User: The target is the bacterial ribonuclease VapC, and the binder is a 67-residue minibinder.

Target sequence: MIYLDTSALVKLVVREAETVALQTWIRLRAGETFFSSQLARVELVRAVKRAAPDHLDRARGVLAAVALLKIDDRILATAENLPPDVLRSLDAIHLATAFTYLSDVSAFVTYDVRLDEAARSLRIPVESPYLQER

Starting binder sequence: MILSKEESKEHSYLLIRRLAAYDALDEYFKKHGIKAESKEGKKIVKDINKQINKELKETKKYLKKNQ

Backbone model:
């Protein structure tokens, strides 16, 4: 299973430097379950409204293709207990969602430095595909 | 609970197809003088989403008939 956080989802909707590398990385993993949190539905739509409002229908298309997990009591309980204590609540929900399925997660995809550092400290496998220059 | 193996394959391929289509749209809009924020530009994206969703439904029907 592959977790896509909101920073990764934005690159699939709005073309950025990393978009080609991320798309290539995803293409090599066809057949995997791509999942996120229901929180990403809110965050992606709001981020796209601010950065590229003409891409809102693309955002909806991407969200329709990703399994969005409900923030149930199990995920909430995990999120309130995840280290480090300075972790932002919304970041904790992303990590708790992936951590609930940790044995099946082959990658947590993020470009957010705080989520990258927190996921690595929890030994969640982190990926941030980049276009490598020559 | 998330998706079956078969559903994961179908959803992942349609994700990849969506991404390829959206990646090409900026070149298409430029070639045809279409503004992405226009009614025409928004309709094109909605039509692509509708077509991809239709392909998913047809594939599911085919697989069910050939079980």
């Amino acid at each position: 299973m592959i977790y896509l956080d909101t920073s990764a989802l934005v690159k699939l909707v709005v073309r950025e430097a990393e978009t080609v590398a991320l798309q290539t990385w995803i293409r090599l993993r066809a057949g995997e379950t791509f999942f996120s949190s229901q929180l990403a539905r809110v965050e992606l739509v709001r981020a796209v409204k601010r950065a590229a409002p003409d891409h809102l229908d693309r955002a909806r298309g991407v969200l329709a293709a990703v399994a969005l997990l409900k923030i149930d009591d199990r995920i909430l309980a995990t999120a309130e207990n995840l280290p480090p204590d300075v972790l932002r609540s919304l970041d904790a929900i992303h990590l708790a969602t992936a951590f609930t399925y940790l044995s099946d997660v082959s990658a947590f995809v993020t470009y957010d430095v705080r989520l990258d550092e927190a996921a690595r400290s929890l030994r969640i496998p982190v990926e941030s595909p980049y276009l490598q220059e020559r | 609970m998330i998706l079956s193996k078969e559903e994961s394959k179908e959803h992942s391929y349609l994700l990849i197809r969506r991404l390829a289509a959206y990646d090409a749209l900026d070149e298409y809009f430029k070639k045809h003088g279409i503004k992405a924020e226009s009614k025409e530009g928004k309709k094109i994206v909605k039509d692509i989403n509708k077509q991809i969703n239709k392909e998913l439904k047809e594939t599911k029907k085919y697989l069910k008939k050939n079980q």

What is the site like?

Reply: It combines nonpolar target residues, including Leu12, Phe34 and Ala65, with charged ones such as Arg15, Asp54, Asp57 and Arg58. The binder's first helix lies across it, with the following loop and second helix at one edge. Every structure and binding effect here is computed by a model, not measured.

User: With the starting binder as the reference, the first candidate has Asp26Glu, Glu27Lys and Lys39Glu. Asp26 forms a salt bridge with target Arg58, while the others have no lasting target contact. What happens?

Reply: Predicted binding is about the same, so the reference stays. Glu26 keeps the bridge, suggesting that a longer acid can serve here. The two reversed charges remain off the interface.

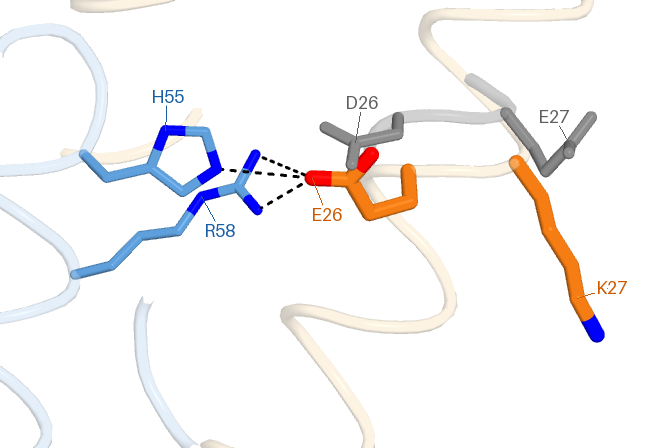
Asp26Glu and Glu27Lys near target His55 and Arg58, with old side chains gray, new ones orange and target residues blue. The close-ups each come from a single predicted structure, whose polar contacts are dashed; the text counts only contacts that most of the models share.

User: What about Ser8Asn? The binder's serine rests against target Thr33 and hydrogen bonds to it.

Reply: There is little change in predicted binding, and it is not kept. Asn8 makes both interactions too, so either small polar side chain seems adequate.

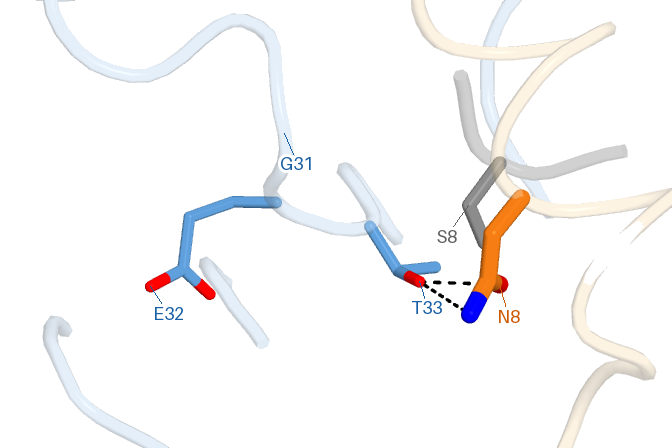
Ser8Asn beside target Gly31, Glu32 and Thr33.

User: Asn49, in the binder's second helix, hydrogen bonds to the backbone of target Asp57. How does Asn49Ala fare?

Reply: Predicted binding holds level, and the reference stands. Ala49 has no steady contact and binder Val45 also loses its packing, so these edge interactions probably contribute little.

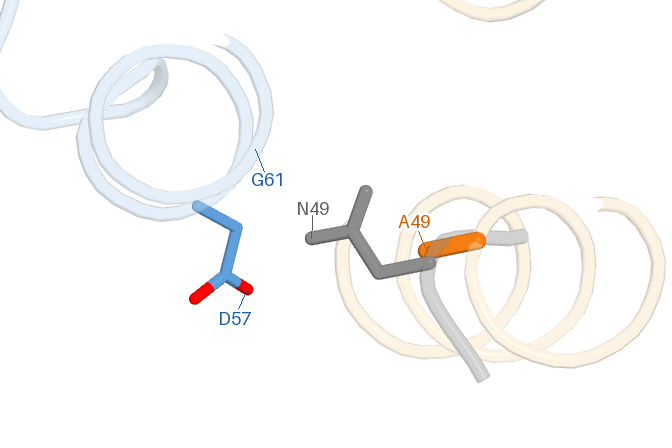
Asn49Ala near target Asp57 and Gly61.

User: Next are Ser8Gly, Lys9Tyr and Leu15Pro in the first helix. Ser8 bonds to target Thr33, Lys9 grazes target Gly31, and Leu15 lies against target Phe34 and Ala65.

Reply: Predicted binding is much weaker, and the candidate is dropped. The model cannot place the binder reliably. Proline and glycine both tend to destabilize helices, and hydrophobic Leu15 is gone, but the substitutions cannot be judged separately.

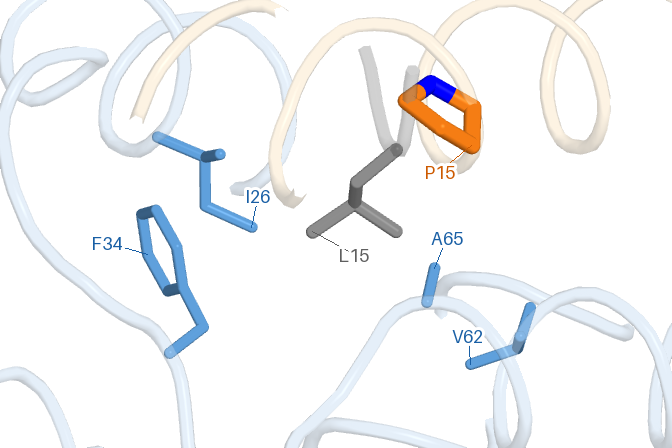
Leu15Pro with target Ile26, Phe34, Val62 and Ala65.

User: And Tyr22Phe with Ala36Asp? Tyr22 leans on target Arg58, with a backbone hydrogen bond, while Ala36 in the loop just brushes target Asp54.

Reply: The pair leaves predicted binding essentially unchanged and is not adopted. Phe22 still leans on Arg58, without the bond. Asp36 gains a salt bridge to target Arg58 and a hydrogen bond to target His55, but sits near the like charge of Asp54, which may offset them.

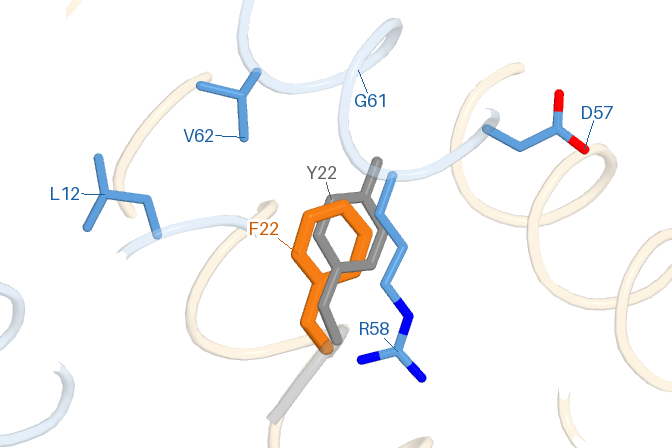
Tyr22Phe with target Leu12, Arg58, Gly61 and Val62.

User: Consider His11Ile, Asp26Trp and Asn49Tyr. His11 lightly touches target Ala64 and Ala65, Asp26 pairs with target Arg58, and Asn49 bonds to the backbone of target Asp57.

Reply: This gives far weaker predicted binding and is set aside. No trustworthy arrangement of the complex emerges. Replacing the arginine's acidic partner with a bulky ring is a plausible cause, though the other substitutions may contribute.

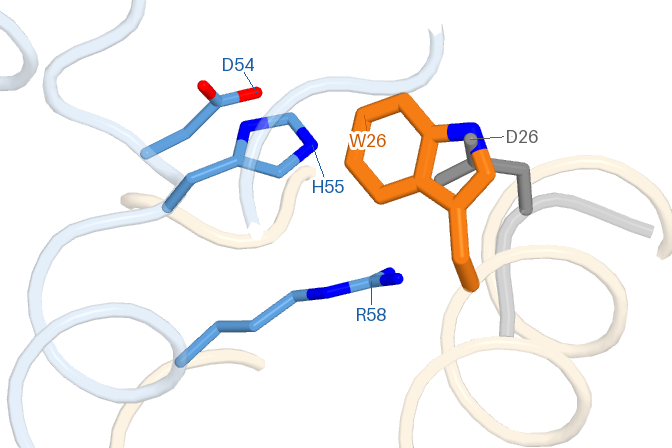
Asp26Trp near target Asp54, His55 and Arg58.

User: What do His11Leu and Asp23Asn do? His11 skims target Ala64 and Ala65, and Asp23 makes a salt bridge with target Arg15.

Reply: Predicted binding is stronger, and this becomes the reference. Leu11 only grazes Ala65, while Asn23 trades the bridge for a hydrogen bond to target Gln23. Leucine may suit the helix and its nonpolar neighbor, and a neutral amide may be easier to bury than a charge. Neither can be credited alone.

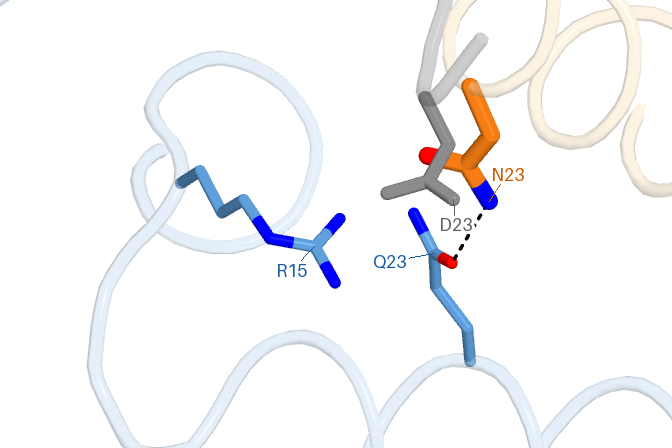
Asp23Asn with target Arg15 and Gln23.

User: How about Asp26Leu by itself, at the binder's salt bridge to target Arg58?

Reply: Predicted binding becomes much weaker, so Asp26 stays. The model no longer settles on a dependable binding mode. Since glutamate was tolerated and leucine cannot pair with arginine, the negative charge is probably what matters.

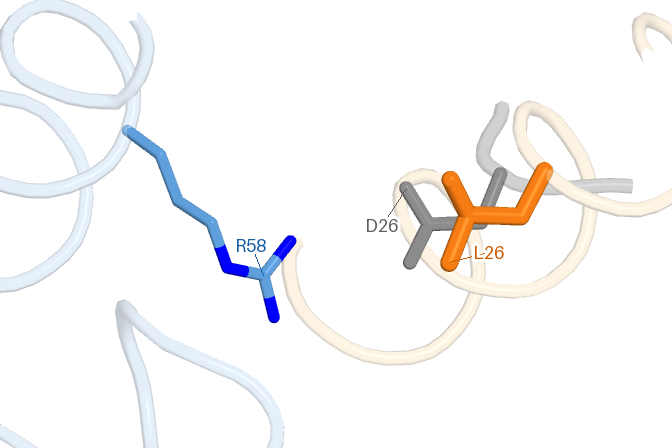
Asp26Leu beside target Arg58.

User: In this reference, the binder's Ala36 rests against target Asp54. What does Ala36Tyr give?

Reply: Stronger predicted binding, making it the new reference. Tyr36 lies against target Asp54 and His55 and hydrogen bonds to target Arg58. The ring probably supplies surface that alanine lacks, with a polar tip and no charge to repel Asp54. The gain comes despite the second helix losing some contact with target Asp57.

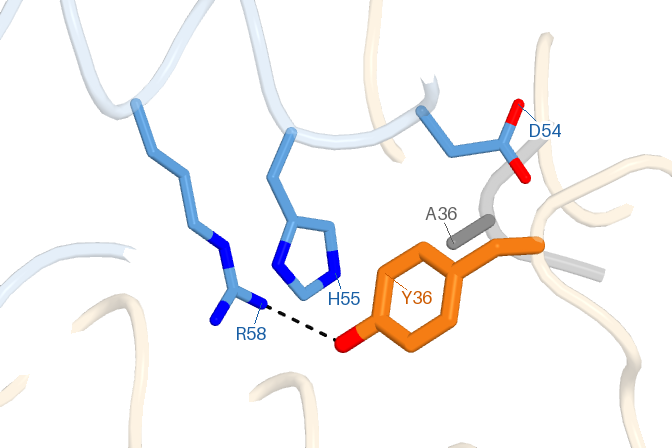
Ala36Tyr with target Asp54, His55 and Arg58.

User: Now take Tyr22Phe, Asn23Asp and Tyr36Pro. Tyr22 contacts target Arg58, Asn23 here bonds to target Arg15 and Gln23, and Tyr36 engages target Asp54, His55 and Arg58.

Reply: Predicted binding is far weaker, and the reference is retained. Phe22 adds target Val62 and Asp23 regains its bridge to Arg15, but Pro36 hardly reaches Asp54. Binder Ile2 also leaves target Met1, Thr33 and Phe35. Losing the Tyr36 contacts likely hurts, although the returning charge at 23 might too.

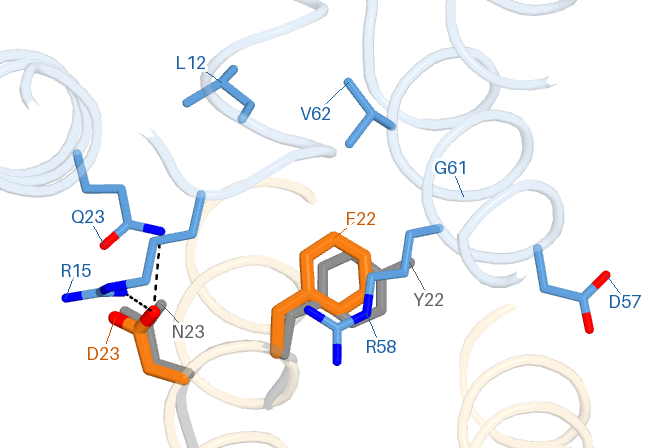
Tyr22Phe and Asn23Asp with target Arg15, Gln23, Arg58 and Val62.

User: What of Gln51Met and Lys60Tyr? Both original residues sit in the binder's second helix, with no regular target contact.

Reply: They make predicted binding weaker and are discarded. Neither new side chain reaches the target, yet distant binder Ile2 loses target Thr33, Phe35 and Leu69. Local contacts do not explain this, so the effect may be indirect.

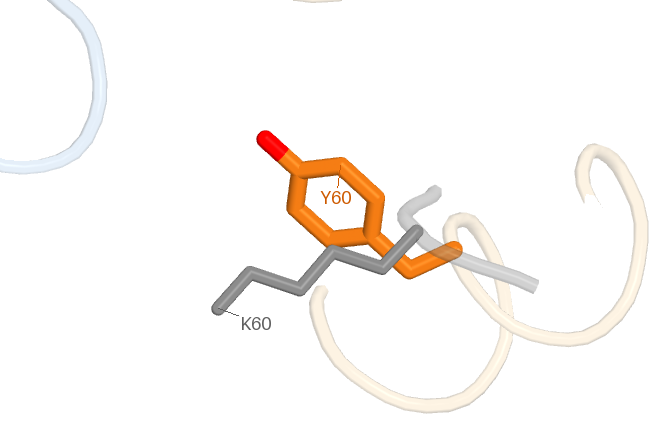
Lys60Tyr, with no target residue near enough to draw.

User: Suppose Tyr22Phe comes with Lys39Glu. Tyr22 sits against target Arg58, and Lys39 has no persistent partner on the target.

Reply: Predicted binding scarcely moves, so neither is carried forward. Phe22 touches target Arg58 and Val62 and has a backbone hydrogen bond to Arg58, while Glu39 stays off the interface. The hydroxyl of Tyr22 appears dispensable.

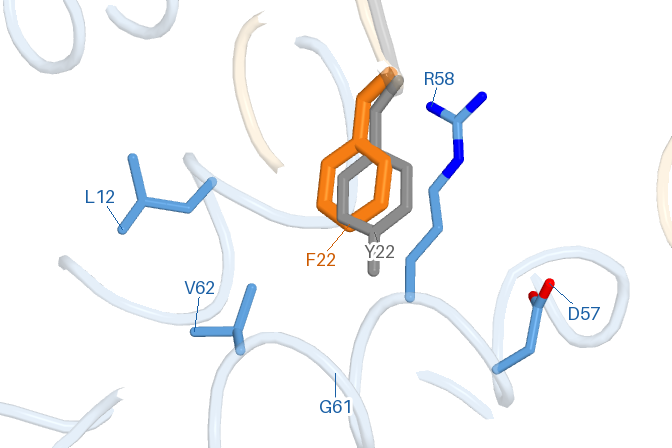
Tyr22Phe with target Leu12, Arg58, Gly61 and Val62.

User: The binder's Leu19 nestles against target Leu12 and Gln23. What follows from Leu19Tyr?

Reply: Weaker predicted binding, so leucine remains. Tyr19 keeps those neighbors, adds target Ile26 and bonds to the backbone of Gln23, but binder Ile2 loses target Met1, Thr33 and Phe35. The rigid ring may be too bulky here, shifting the binder at a cost elsewhere.

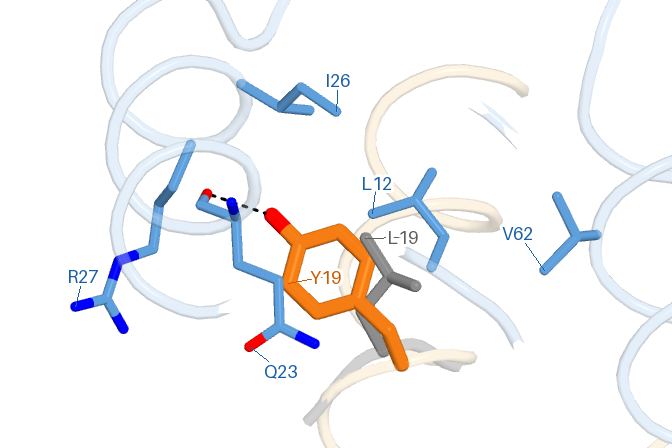
Leu19Tyr among target Leu12, Gln23, Ile26, Arg27 and Val62.

User: Another candidate combines Arg18Leu, Asp26Glu and Tyr36Asp. Arg18 touches target Gly61 and bonds to its backbone, Asp26 bridges to target Arg58, and Tyr36 meets target Asp54, His55 and Arg58.

Reply: Predicted binding is comparable, and the reference does not change. Leu18 lies against target Gly61 and Val62, Glu26 turns to target Arg15, and Asp36 takes over the bridge to Arg58. Both arginines have acidic partners, which may compensate for the lost ring and hydrogen bonds.

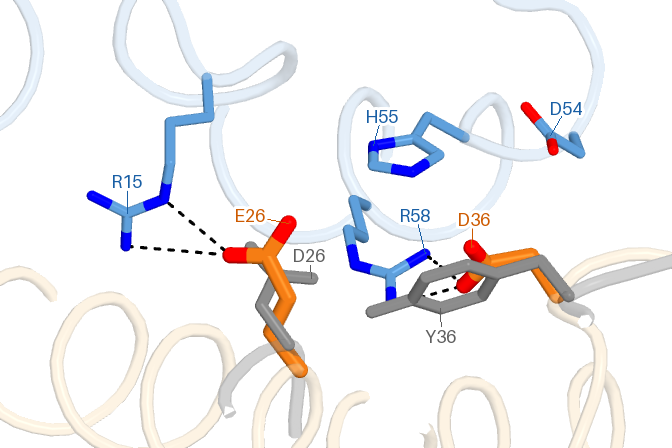
Tyr36Asp and Asp26Glu with target Arg15, Asp54, His55 and Arg58.

User: And Leu19Met, where the binder's leucine meets target Leu12 and Gln23?

Reply: It makes no real difference to predicted binding and is not kept. Met19 holds both contacts and reaches target Ile26. Tyrosine reached Ile26 too, so that contact seems to matter less than fit, which a flexible chain may achieve more easily than a ring.

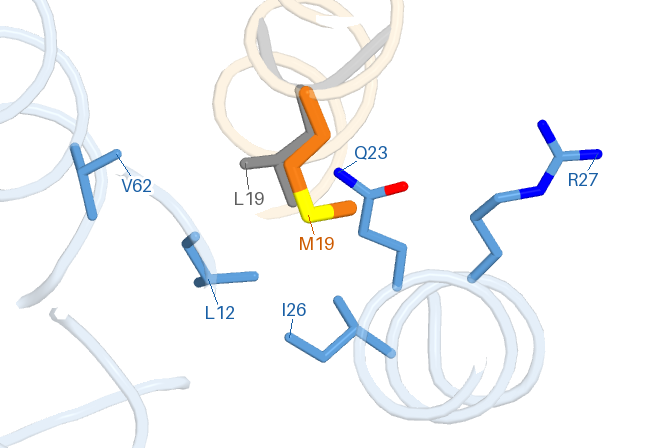
Leu19Met among target Leu12, Gln23, Ile26, Arg27 and Val62.

User: What about Glu37Asp, Ile52Asp and Thr59Ile? Glu37, in the binder's loop, sits near the like-charged target Asp54. The other two, in the second helix, make no steady target contact.

Reply: Predicted binding comes out stronger, and all three enter the reference. Asp37 only brushes Asp54, so the shorter acid may ease repulsion. Asp52 and Ile59 remain off the interface, while binder Ser12 gains packing with target Gly31. Which substitution is responsible is unresolved.

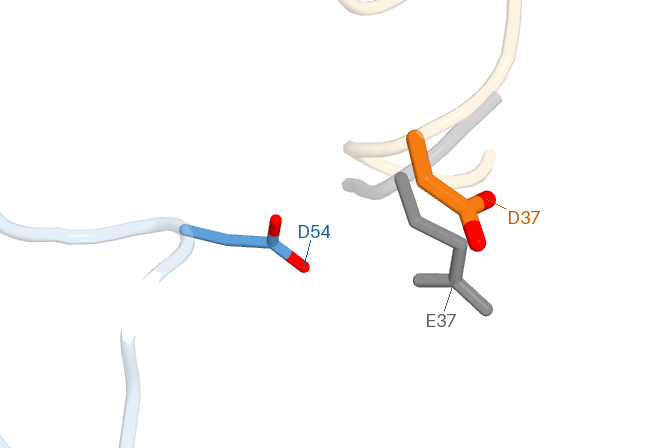
Glu37Asp beside target Asp54.

User: Then there are Lys5Tyr, Leu14Lys and Tyr22Phe. Lys5 has no stable target contact, Leu14 covers target Ala65, and Tyr22 leans on target Arg58 with a backbone hydrogen bond.

Reply: The reference holds, as predicted binding is weaker. Tyr5 finds no partner, Lys14 only skims Ala65, and Phe22 keeps its Arg58 interactions and adds target Val62. Phe22 was tolerated in other candidates, so a charge replacing hydrophobic Leu14 is a likelier cause, though it is not isolated.

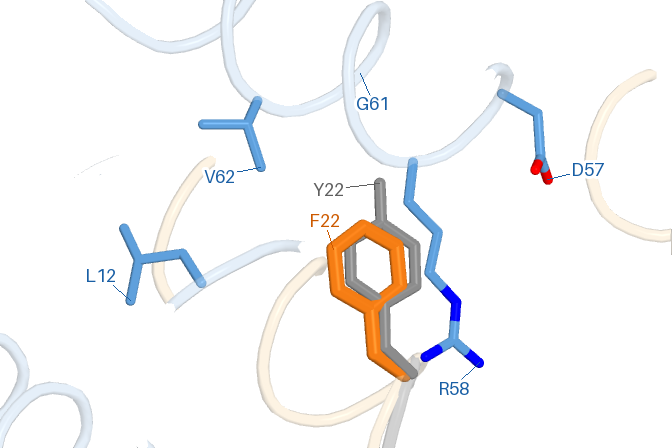
Tyr22Phe with target Leu12, Arg58, Gly61 and Val62.

User: How does Tyr36Ile do? The binder's tyrosine lies against target Asp54 and His55 and hydrogen bonds to target Arg58.

Reply: Predicted binding turns out weaker, and Tyr36 stays. Ile36 touches Asp54 but loses His55 and Arg58. Hydrophobic bulk alone seems insufficient, since tyrosine and aspartate, which fared better, both offer Arg58 an oxygen.

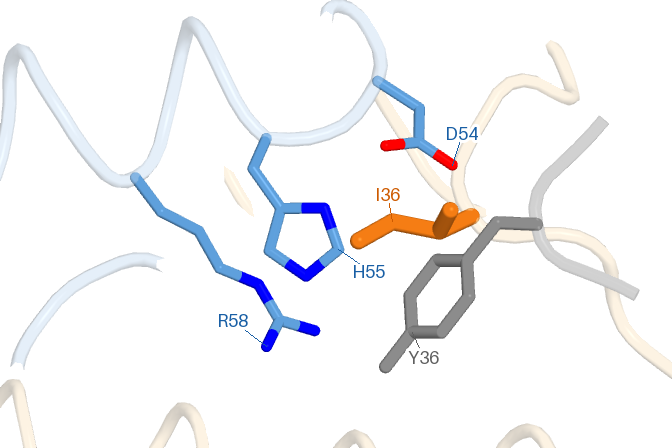
Tyr36Ile with target Asp54, His55 and Arg58.

User: Which design is best overall?

Reply: The one carrying His11Leu, Asp23Asn, Ala36Tyr, Glu37Asp, Ile52Asp and Thr59Ile. Its predicted binding is much stronger than the starting binder's, and its interface is modelled with confidence.

Final binder sequence: MILSKEESKELSYLLIRRLAAYNALDEYFKKHGIKYDSKEGKKIVKDINKQDNKELKEIKKYLKKNQ

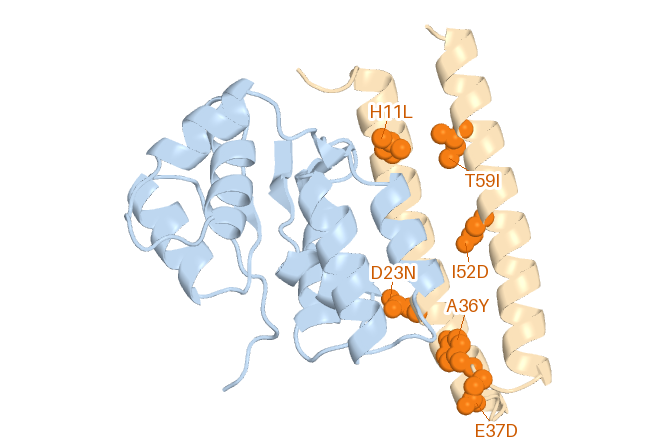
The whole final complex, with the target pale blue, the binder pale orange and side chains that differ from the start as orange spheres.

User: So what does this target want from a binder?

Reply: The predictions favor an intact first helix with a hydrophobic face. Binder Leu11, Leu14 and Leu15 gather around target Ala65, with Leu15 also meeting target Phe34, and binder Ile16 lies against target Arg27 and Ala30. Ahead of the helix, Ile2 rests on target Met1, Thr33 and Phe35, and several candidates with weaker predicted binding lose contacts there. Position 19 suits leucine or methionine, 22 accepts tyrosine or phenylalanine, and 8 takes serine or asparagine.

On the polar side, they favor an acid at binder position 26 for target Arg58 and Arg15, and tyrosine at 36 for target Asp54, His55 and Arg58, with aspartate workable in combination. Asn23 and Asp37 belong to improved candidates, but neither is tested alone.

The predictions argue against a nonpolar residue at 26, tyrosine at 19 and isoleucine at 36. With less certainty, because they came with other substitutions, they also discourage proline or glycine in the first helix, proline at 36 and lysine at 14.